The target was a universal stress protein from Achromobacter.

Target sequence: MNAGYRRILVAIDDSHAAQRALGEGIGIAQAPGGELRIIQGRPVEERILELARAWPADLIVMGTHGRRGVGRALLGRCAEGVIRQSNVPVLLARAA

Starting minibinder sequence: SPPDLVADVISGGNRLRIIGEFEPPVSVEGFDRAREAREEIKEILVEAINQKIREARSEEEREELIRVRERVERRFEEIFRELEEAKREFIRRQ

Here is the predicted structure of the unmutated complex.
Amino acid sequence: MNAGYRRILVAIDDSHAAQRALGEGIGIAQAPGGELRIIQGRPVEERILELARAWPADLIVMGTHGRRGVGRALLGRCAEGVIRQSNVPVLLARAA
Amino acid sequence: SPPDLVADVISGGNRLRIIGEFEPPVSVEGFDRAREAREEIKEILVEAINQKIREARSEEEREELIRVRERVERRFEEIFRELEEAKREFIRRQ
């Protein structure tokens, strides 16, 4: 049986909600030879997809929205673009 | 340039490589938020290593994990220094 994902890209913005996404990525990346790549800042969807394709990632982990997501859908614009265009699974981590 | 290694975390002979890319902020407020977010990332990583230290099955494994924790702390000291220098330069150019 496949022991899980090995190349996990975690994309987080500068918000306090990033903790859950990072924790989920660390937890998933326990397979032998696992690698975790963290991109933090204000990444656009194109940058996330480029890194995921080039590495390649076999999983992308993202937060559902930043602390300032009031008045918008639960998914941020970046996450919506990544989900639509990704050729690998995308895990959405919710803030607690 | 290649992404920076933040940690190689070893437990039970298995290795997890953690590689960080930290995008530069584009505003003074962005620098402050970036500092806070990166401190949270460091705390999460250090606590994950501390848990592995508590679970270590040998003195040799425990000592290796302590060295890993020191490397993470040093790497984040560099990250915070670089961020502060970049913030000062950003403000100077306003």

All structures and binding outcomes described here were predicted by computation, and none was measured in an assay.

The first variant, A34->S, was predicted to be unfavorable for binding. In the starting design, A34 sat in the binder's first helix and only grazed target residues D14 and Q40. Serine added a hydroxyl near these polar side chains, but the variant could not be placed on the target with confidence. The faint original contacts did not explain the loss, and the starting design was kept.

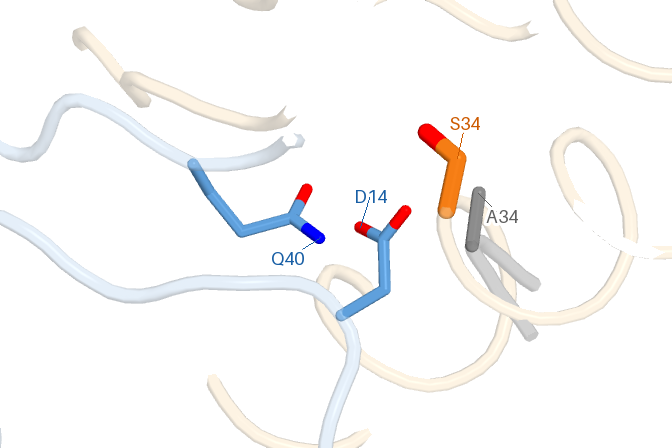
Binder replacement A34->S, overlaid on the earlier design's pose near target D14 and Q40, with the old side chain in gray, the new one in orange and target residues in blue. Only one of the repeated predictions is pictured each time, with dashes for its possible hydrogen bonds; the text goes by what most predictions agree on, which may be fewer bonds.

For L16->M, the computed verdict was a large loss. L16 lay in the binder's second strand, where it packed against target A29, G34 and E35. No reliable bound arrangement emerged with methionine. Both side chains are hydrophobic, but methionine is longer and more flexible, so the site may have depended on the compact, branched shape of leucine. The replacement was dropped.

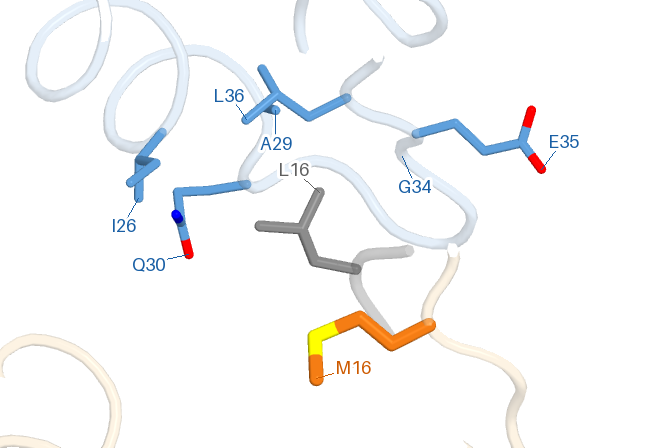
Binder replacement L16->M, overlaid on the earlier design's pose among target I26, A29, Q30, G34, E35 and L36.

For predicted binding to the target, E40->I + A48->L was strongly detrimental. Both positions belonged to the binder's first helix. E40 had rested against target H16 and hydrogen-bonded to it, while A48 had no lasting contact. Isoleucine cannot make that side-chain hydrogen bond, which offered one possible cause. With two simultaneous replacements and no dependable model of the complex, however, this variant could not assign the loss to either, and the pair was set aside.

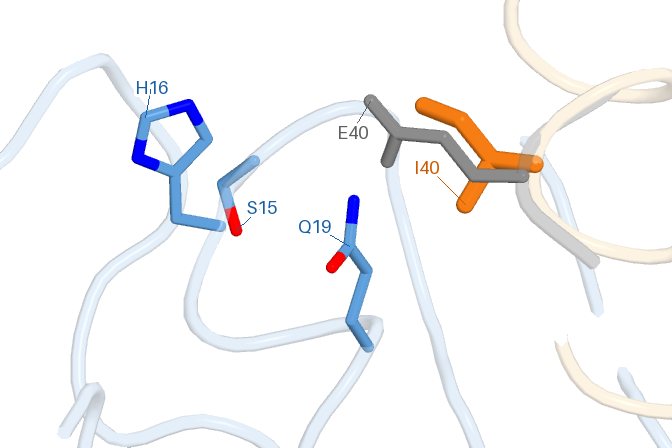
Binder replacement E40->I beside target S15, H16 and Q19.

The pair L16->Q + I41->V was modelled as highly unfavorable. On the binder's strand, glutamine put a polar amide where leucine had met target A29, G34 and E35. In its first helix, valine shortened a side chain that had reached target I12, L22, I38 and Q40. Either change could have weakened nonpolar packing, but the variant's position on the target was too uncertain to tell. The starting design remained the best design so far.

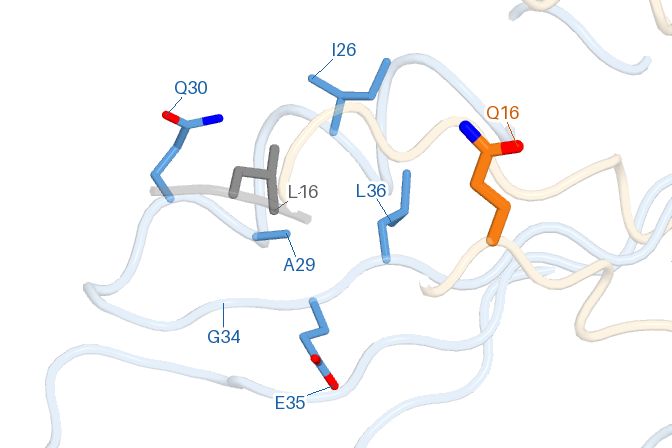
Binder replacement L16->Q, superimposed on the earlier design's pose with target I26, A29, Q30, G34, E35 and L36.

When I19->D + R38->H was evaluated, the prediction was a large loss. Binder I19 had paired its backbone with target L36 and I38, as neighboring strands do in a sheet, and had laid its side chain against target R37. Binder R38, in the first helix, had hydrogen-bonded to target Q40. Aspartate is a poor strand former and histidine has less reach than arginine, so both were plausible causes. No trustworthy complex was available to separate them, and neither was kept.

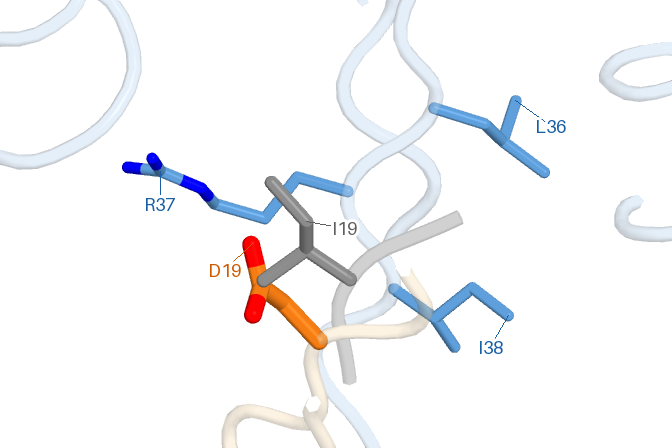
Binder replacement I19->D, overlaid on the earlier design's pose next to target L36, R37 and I38.

For modelled binding, N14->W was severely detrimental. N14, in the binder's second strand, had leaned on P32 in a target loop. Tryptophan offered much more surface, yet the variant found no well-defined place on the target. Its bulky ring may have been hard to accommodate beside the loop, although the contacts did not establish this. Asparagine stayed.

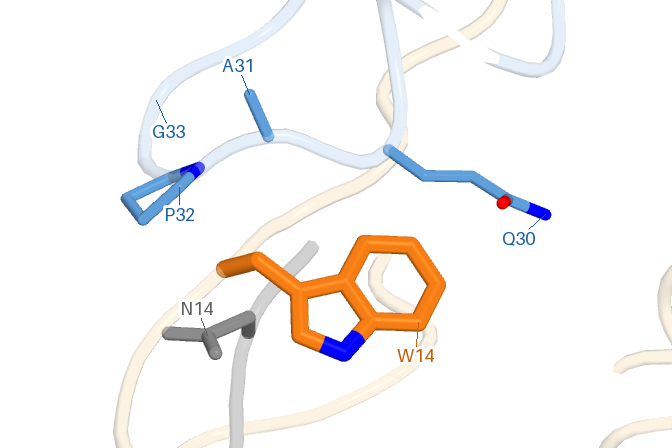
Binder replacement N14->W near target Q30, A31, P32 and G33.

The combination G20->V + A48->L was predicted to be highly favorable and became the best design so far. In the binder's second strand, G20 had only brushed target I38, whereas valine packed against it. In the first helix, leucine reached target I26 and Q30, where alanine had made no steady contact. Elsewhere, binder N14 gained a hydrogen bond to the backbone of target A31, binder E21 gained a salt bridge with target R37, and binder A37 settled against target Q40. Binder I18 lost its packing with target L36 and I38.

Both replacements apparently filled spare room beside hydrophobic target residues, and valine also suits a strand better than glycine does. Neither was tested alone, so the gain belonged to the pair. The earlier loss with E40->I + A48->L showed that leucine at this position did not guarantee an improvement.

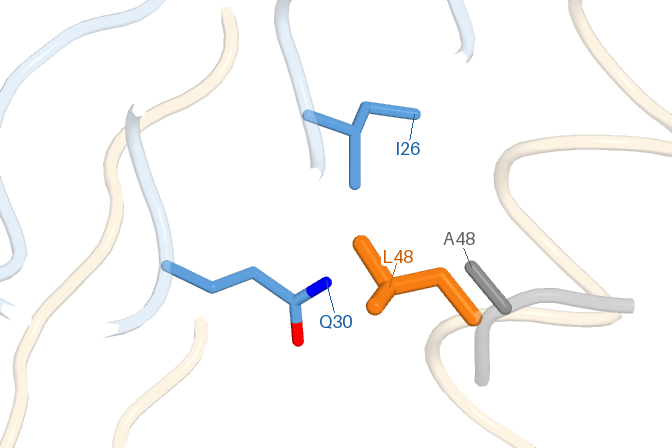
Binder replacement A48->L with target I26 and Q30.

A34->S was then evaluated on this new background, and the computed verdict was a gain. The alanine in the binder's first helix had lightly touched target Q40, and serine lightly touched both D14 and Q40. Farther away, binder R15 formed a salt bridge with target E35 and gave up a backbone hydrogen bond to target G34. Binder N14 lost its bond to target A31, and binder P3 lost contact with target R37.

The local contacts did little to explain the improvement. Since the same replacement had hurt the starting design, its predicted effect evidently depended on the surrounding sequence. S34 was carried forward with V20 and L48 in the best design so far.

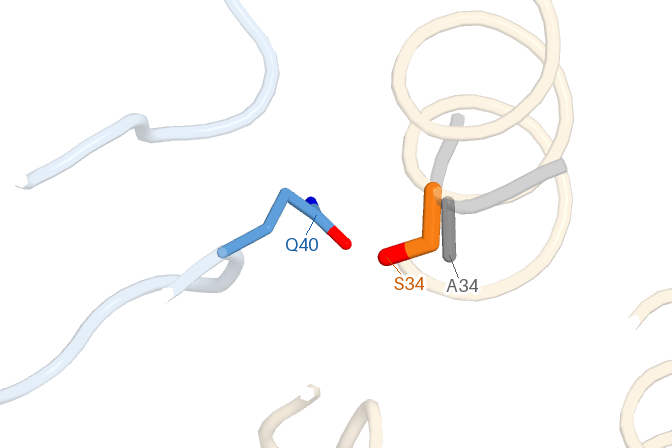
Binder replacement A34->S beside target Q40.

For predicted binding to the target, F22->N was strongly detrimental. F22, in the binder's second strand, had packed against target Q40, a residue also contacted by the binder's first helix. With asparagine, no convincing complex formed. A small amide probably could not substitute for the broad aromatic surface, even though the target partner was itself polar. Phenylalanine was retained.

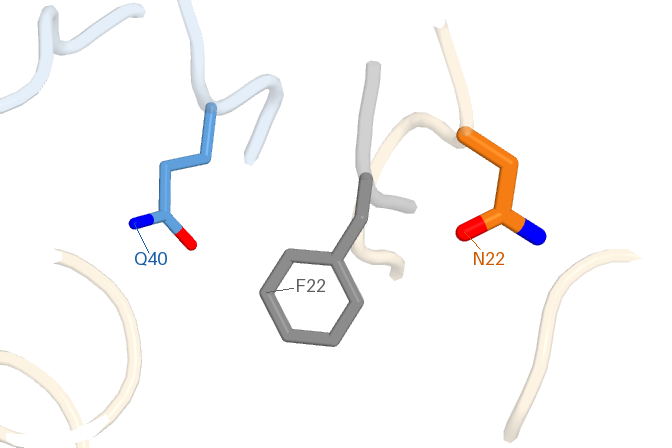
Binder replacement F22->N next to target Q40.

I44->A had essentially no effect on computed binding. From the binder's first helix, I44 had contacted target Q19 and L22, and alanine kept only the contact with L22. Meanwhile, binder I41 gained packing against target I38, and binder L48 against target Q30. These neighbors may have compensated for the smaller side chain. The best design so far stayed unchanged.

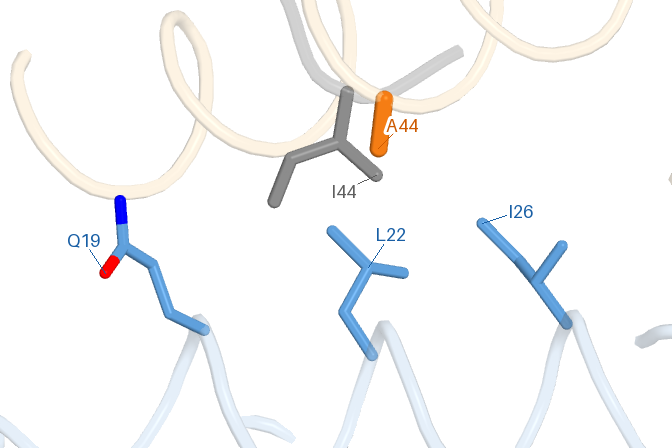
Binder replacement I44->A with target Q19, L22 and I26.

For R33->L + E64->R, the predicted verdict was neutral. In the binder's first helix, leucine preserved the packing that R33 had made against target D14 and added contact with target R67. Binder position 64, in the second helix, had no persistent target contact as either glutamate or arginine. The added contact came with no net advantage, and the pair was not adopted.

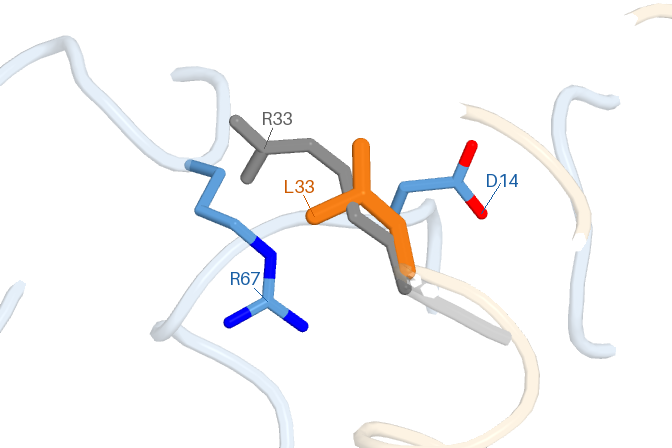
Binder replacement R33->L near target D14 and R67.

For modelled binding, R33->N was neutral. Asparagine still lay against target D14, as the binder's arginine had, and also hydrogen-bonded to it. A new hydrogen bond often yields little when both partners must give up bonds to water, which may have been the case here. The binder kept R33.

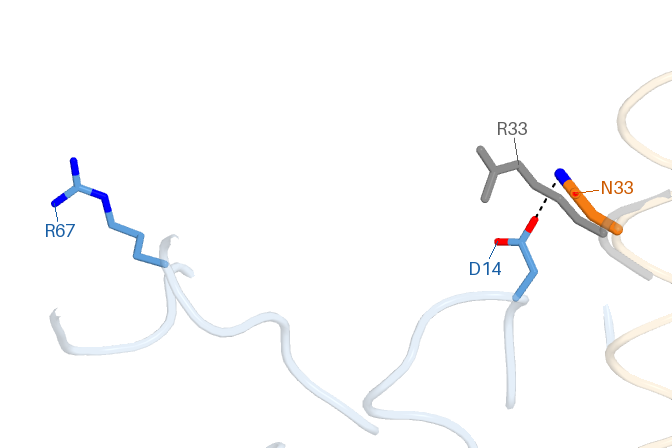
Binder replacement R33->N with target D14 and R67.

I19->R + E40->L had no appreciable predicted effect. Arginine in the binder's strand maintained the backbone bonds to target L36 and I38 and the packing against target R37. It formed a salt bridge with target E35, but also brought its positive charge close to that of R37. Binder E40 by now only skimmed target A18 and Q19, whereas leucine packed against both and against target L22.

Elsewhere, binder I18 gained contact with target L36, binder R15 and R17 lost their interactions with target E35, and binder I41 lost contact with target I12. The variant seemed to have traded one set of interactions for another of similar worth, and it was not carried forward.

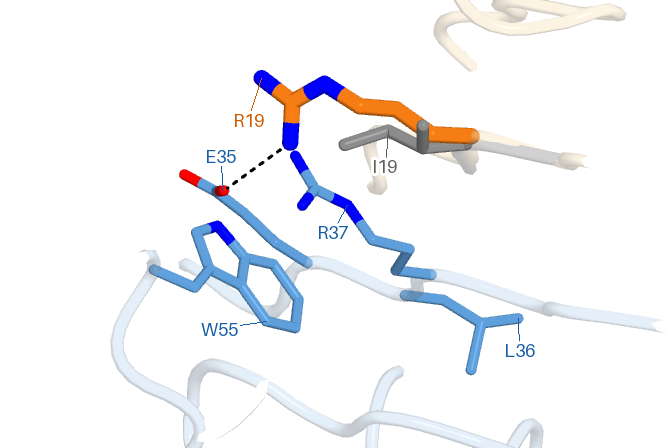
Binder replacement I19->R among target E35, L36, R37 and W55.

When R33->E was evaluated, the computed verdict was neutral. Glutamate continued to pack against target D14 despite placing two negative charges close together, and binder S34 gained a hydrogen bond to that same aspartate. Positive, negative, uncharged polar and hydrophobic side chains had now fared similarly at binder position 33, suggesting that this contact made few chemical demands. Arginine again stayed in place.

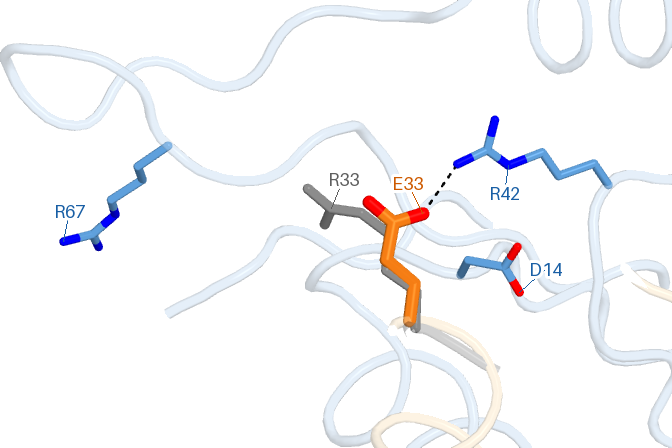
Binder replacement R33->E near target D14, R42 and R67.

For predicted binding to the target, E21->H was neutral. E21, in the binder's second strand, had formed salt bridges with target R37 and R47. Histidine gave up both, but hydrogen-bonded to target R37 and packed against it and I39. The backbone bonds to target I38 and Q40 persisted. Preserved strand pairing and the new contacts may together have made up for the missing charge. The replacement was not kept.

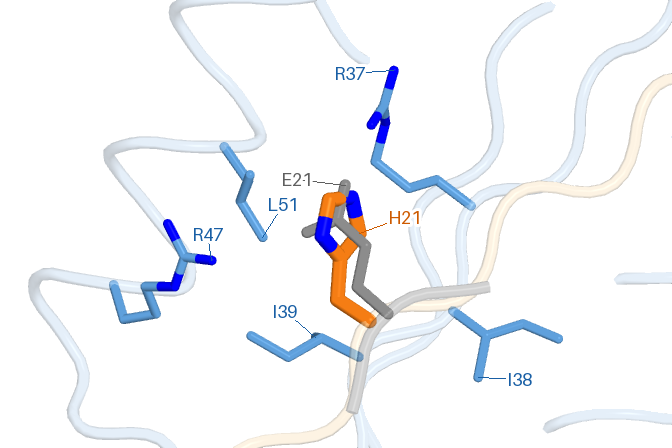
Binder replacement E21->H with target R37, I38, I39, R47 and L51.

I19->F left modelled binding about the same. Phenylalanine retained the binder strand's backbone bonds to target L36 and I38 and its packing against target R37, and extended to target W55. Binder I18 also gained contact with target L36. As in the arginine variant, a larger side chain was tolerated with the strand pairing intact, but its extra reach brought no evident benefit. Isoleucine was retained.

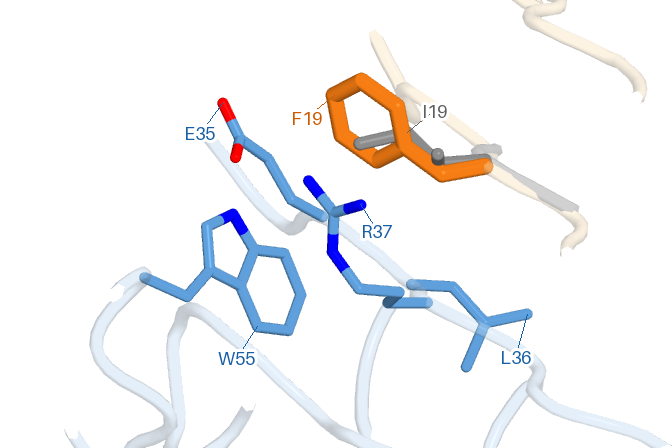
Binder replacement I19->F beside target E35, L36, R37 and W55.

For I41->V alone, the predicted verdict was neutral. I41, in the binder's first helix, had contacted target I12, L22 and Q40, and valine reached only L22. Binder A37 shifted its packing from target Q40 to D14, and binder R38 lost its hydrogen bond to target Q40. This tolerance pointed toward L16->Q as the likelier cause of the earlier loss with L16->Q + I41->V, although the backgrounds differed. Valine was not adopted.

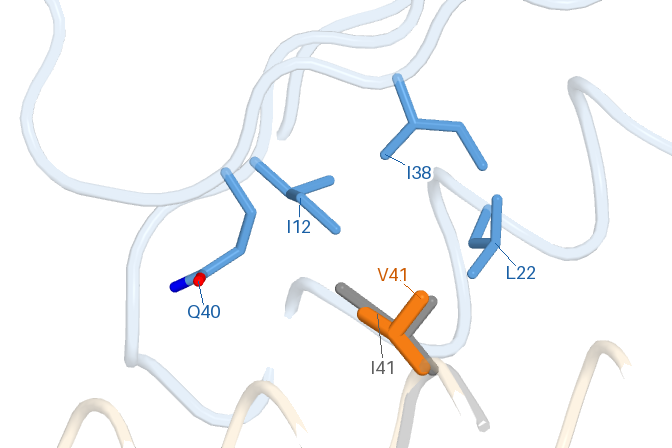
Binder replacement I41->V among target I12, L22, I38 and Q40.

The best design overall carried G20->V + A34->S + A48->L. It was predicted to bind far better than the starting design, and its interface was modelled with confidence.

Final sequence: SPPDLVADVISGGNRLRIIVEFEPPVSVEGFDRSREAREEIKEILVELINQKIREARSEEEREELIRVRERVERRFEEIFRELEEAKREFIRRQ

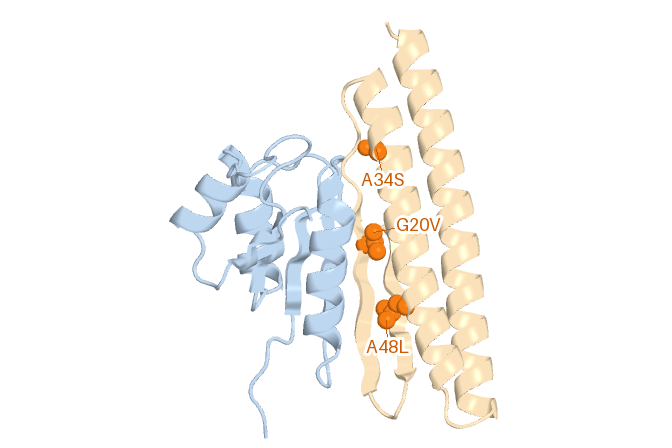
The whole final complex, with the target in pale blue, the binder in pale orange and the side chains that differ from the start as orange spheres.

Taken together, the predictions favored a binder that paired a strand with the target and laid a helix alongside it. The backbones of binder R17, I19, E21 and E23 hydrogen-bonded to target G34, L36, I38 and Q40. Binder R15 met target E35, and binder E21 and E23 supplied negative charge near the target's arginines, although histidine served about as well at position 21. The largest gain came from placing hydrophobic side chains at two underfilled binder positions together, with valine at 20 against target I38 and leucine at 48 against target I26. Serine at binder position 34 helped only once that pair was present.

The predictions also favored keeping the binder's modestly sized asparagine at 14, branched leucine at 16 and aromatic ring at 22. They argued against tryptophan at 14, methionine at 16 and asparagine at 22, and less certainly against glutamine at 16, aspartate at 19, histidine at 38 and isoleucine at 40, each tested only in a pair. In the improved binder, position 33 accepted varied chemistry, position 19 accepted larger side chains, and positions 41 and 44 each accepted a smaller hydrophobic residue that still reached target L22, but none of these replacements improved predicted binding.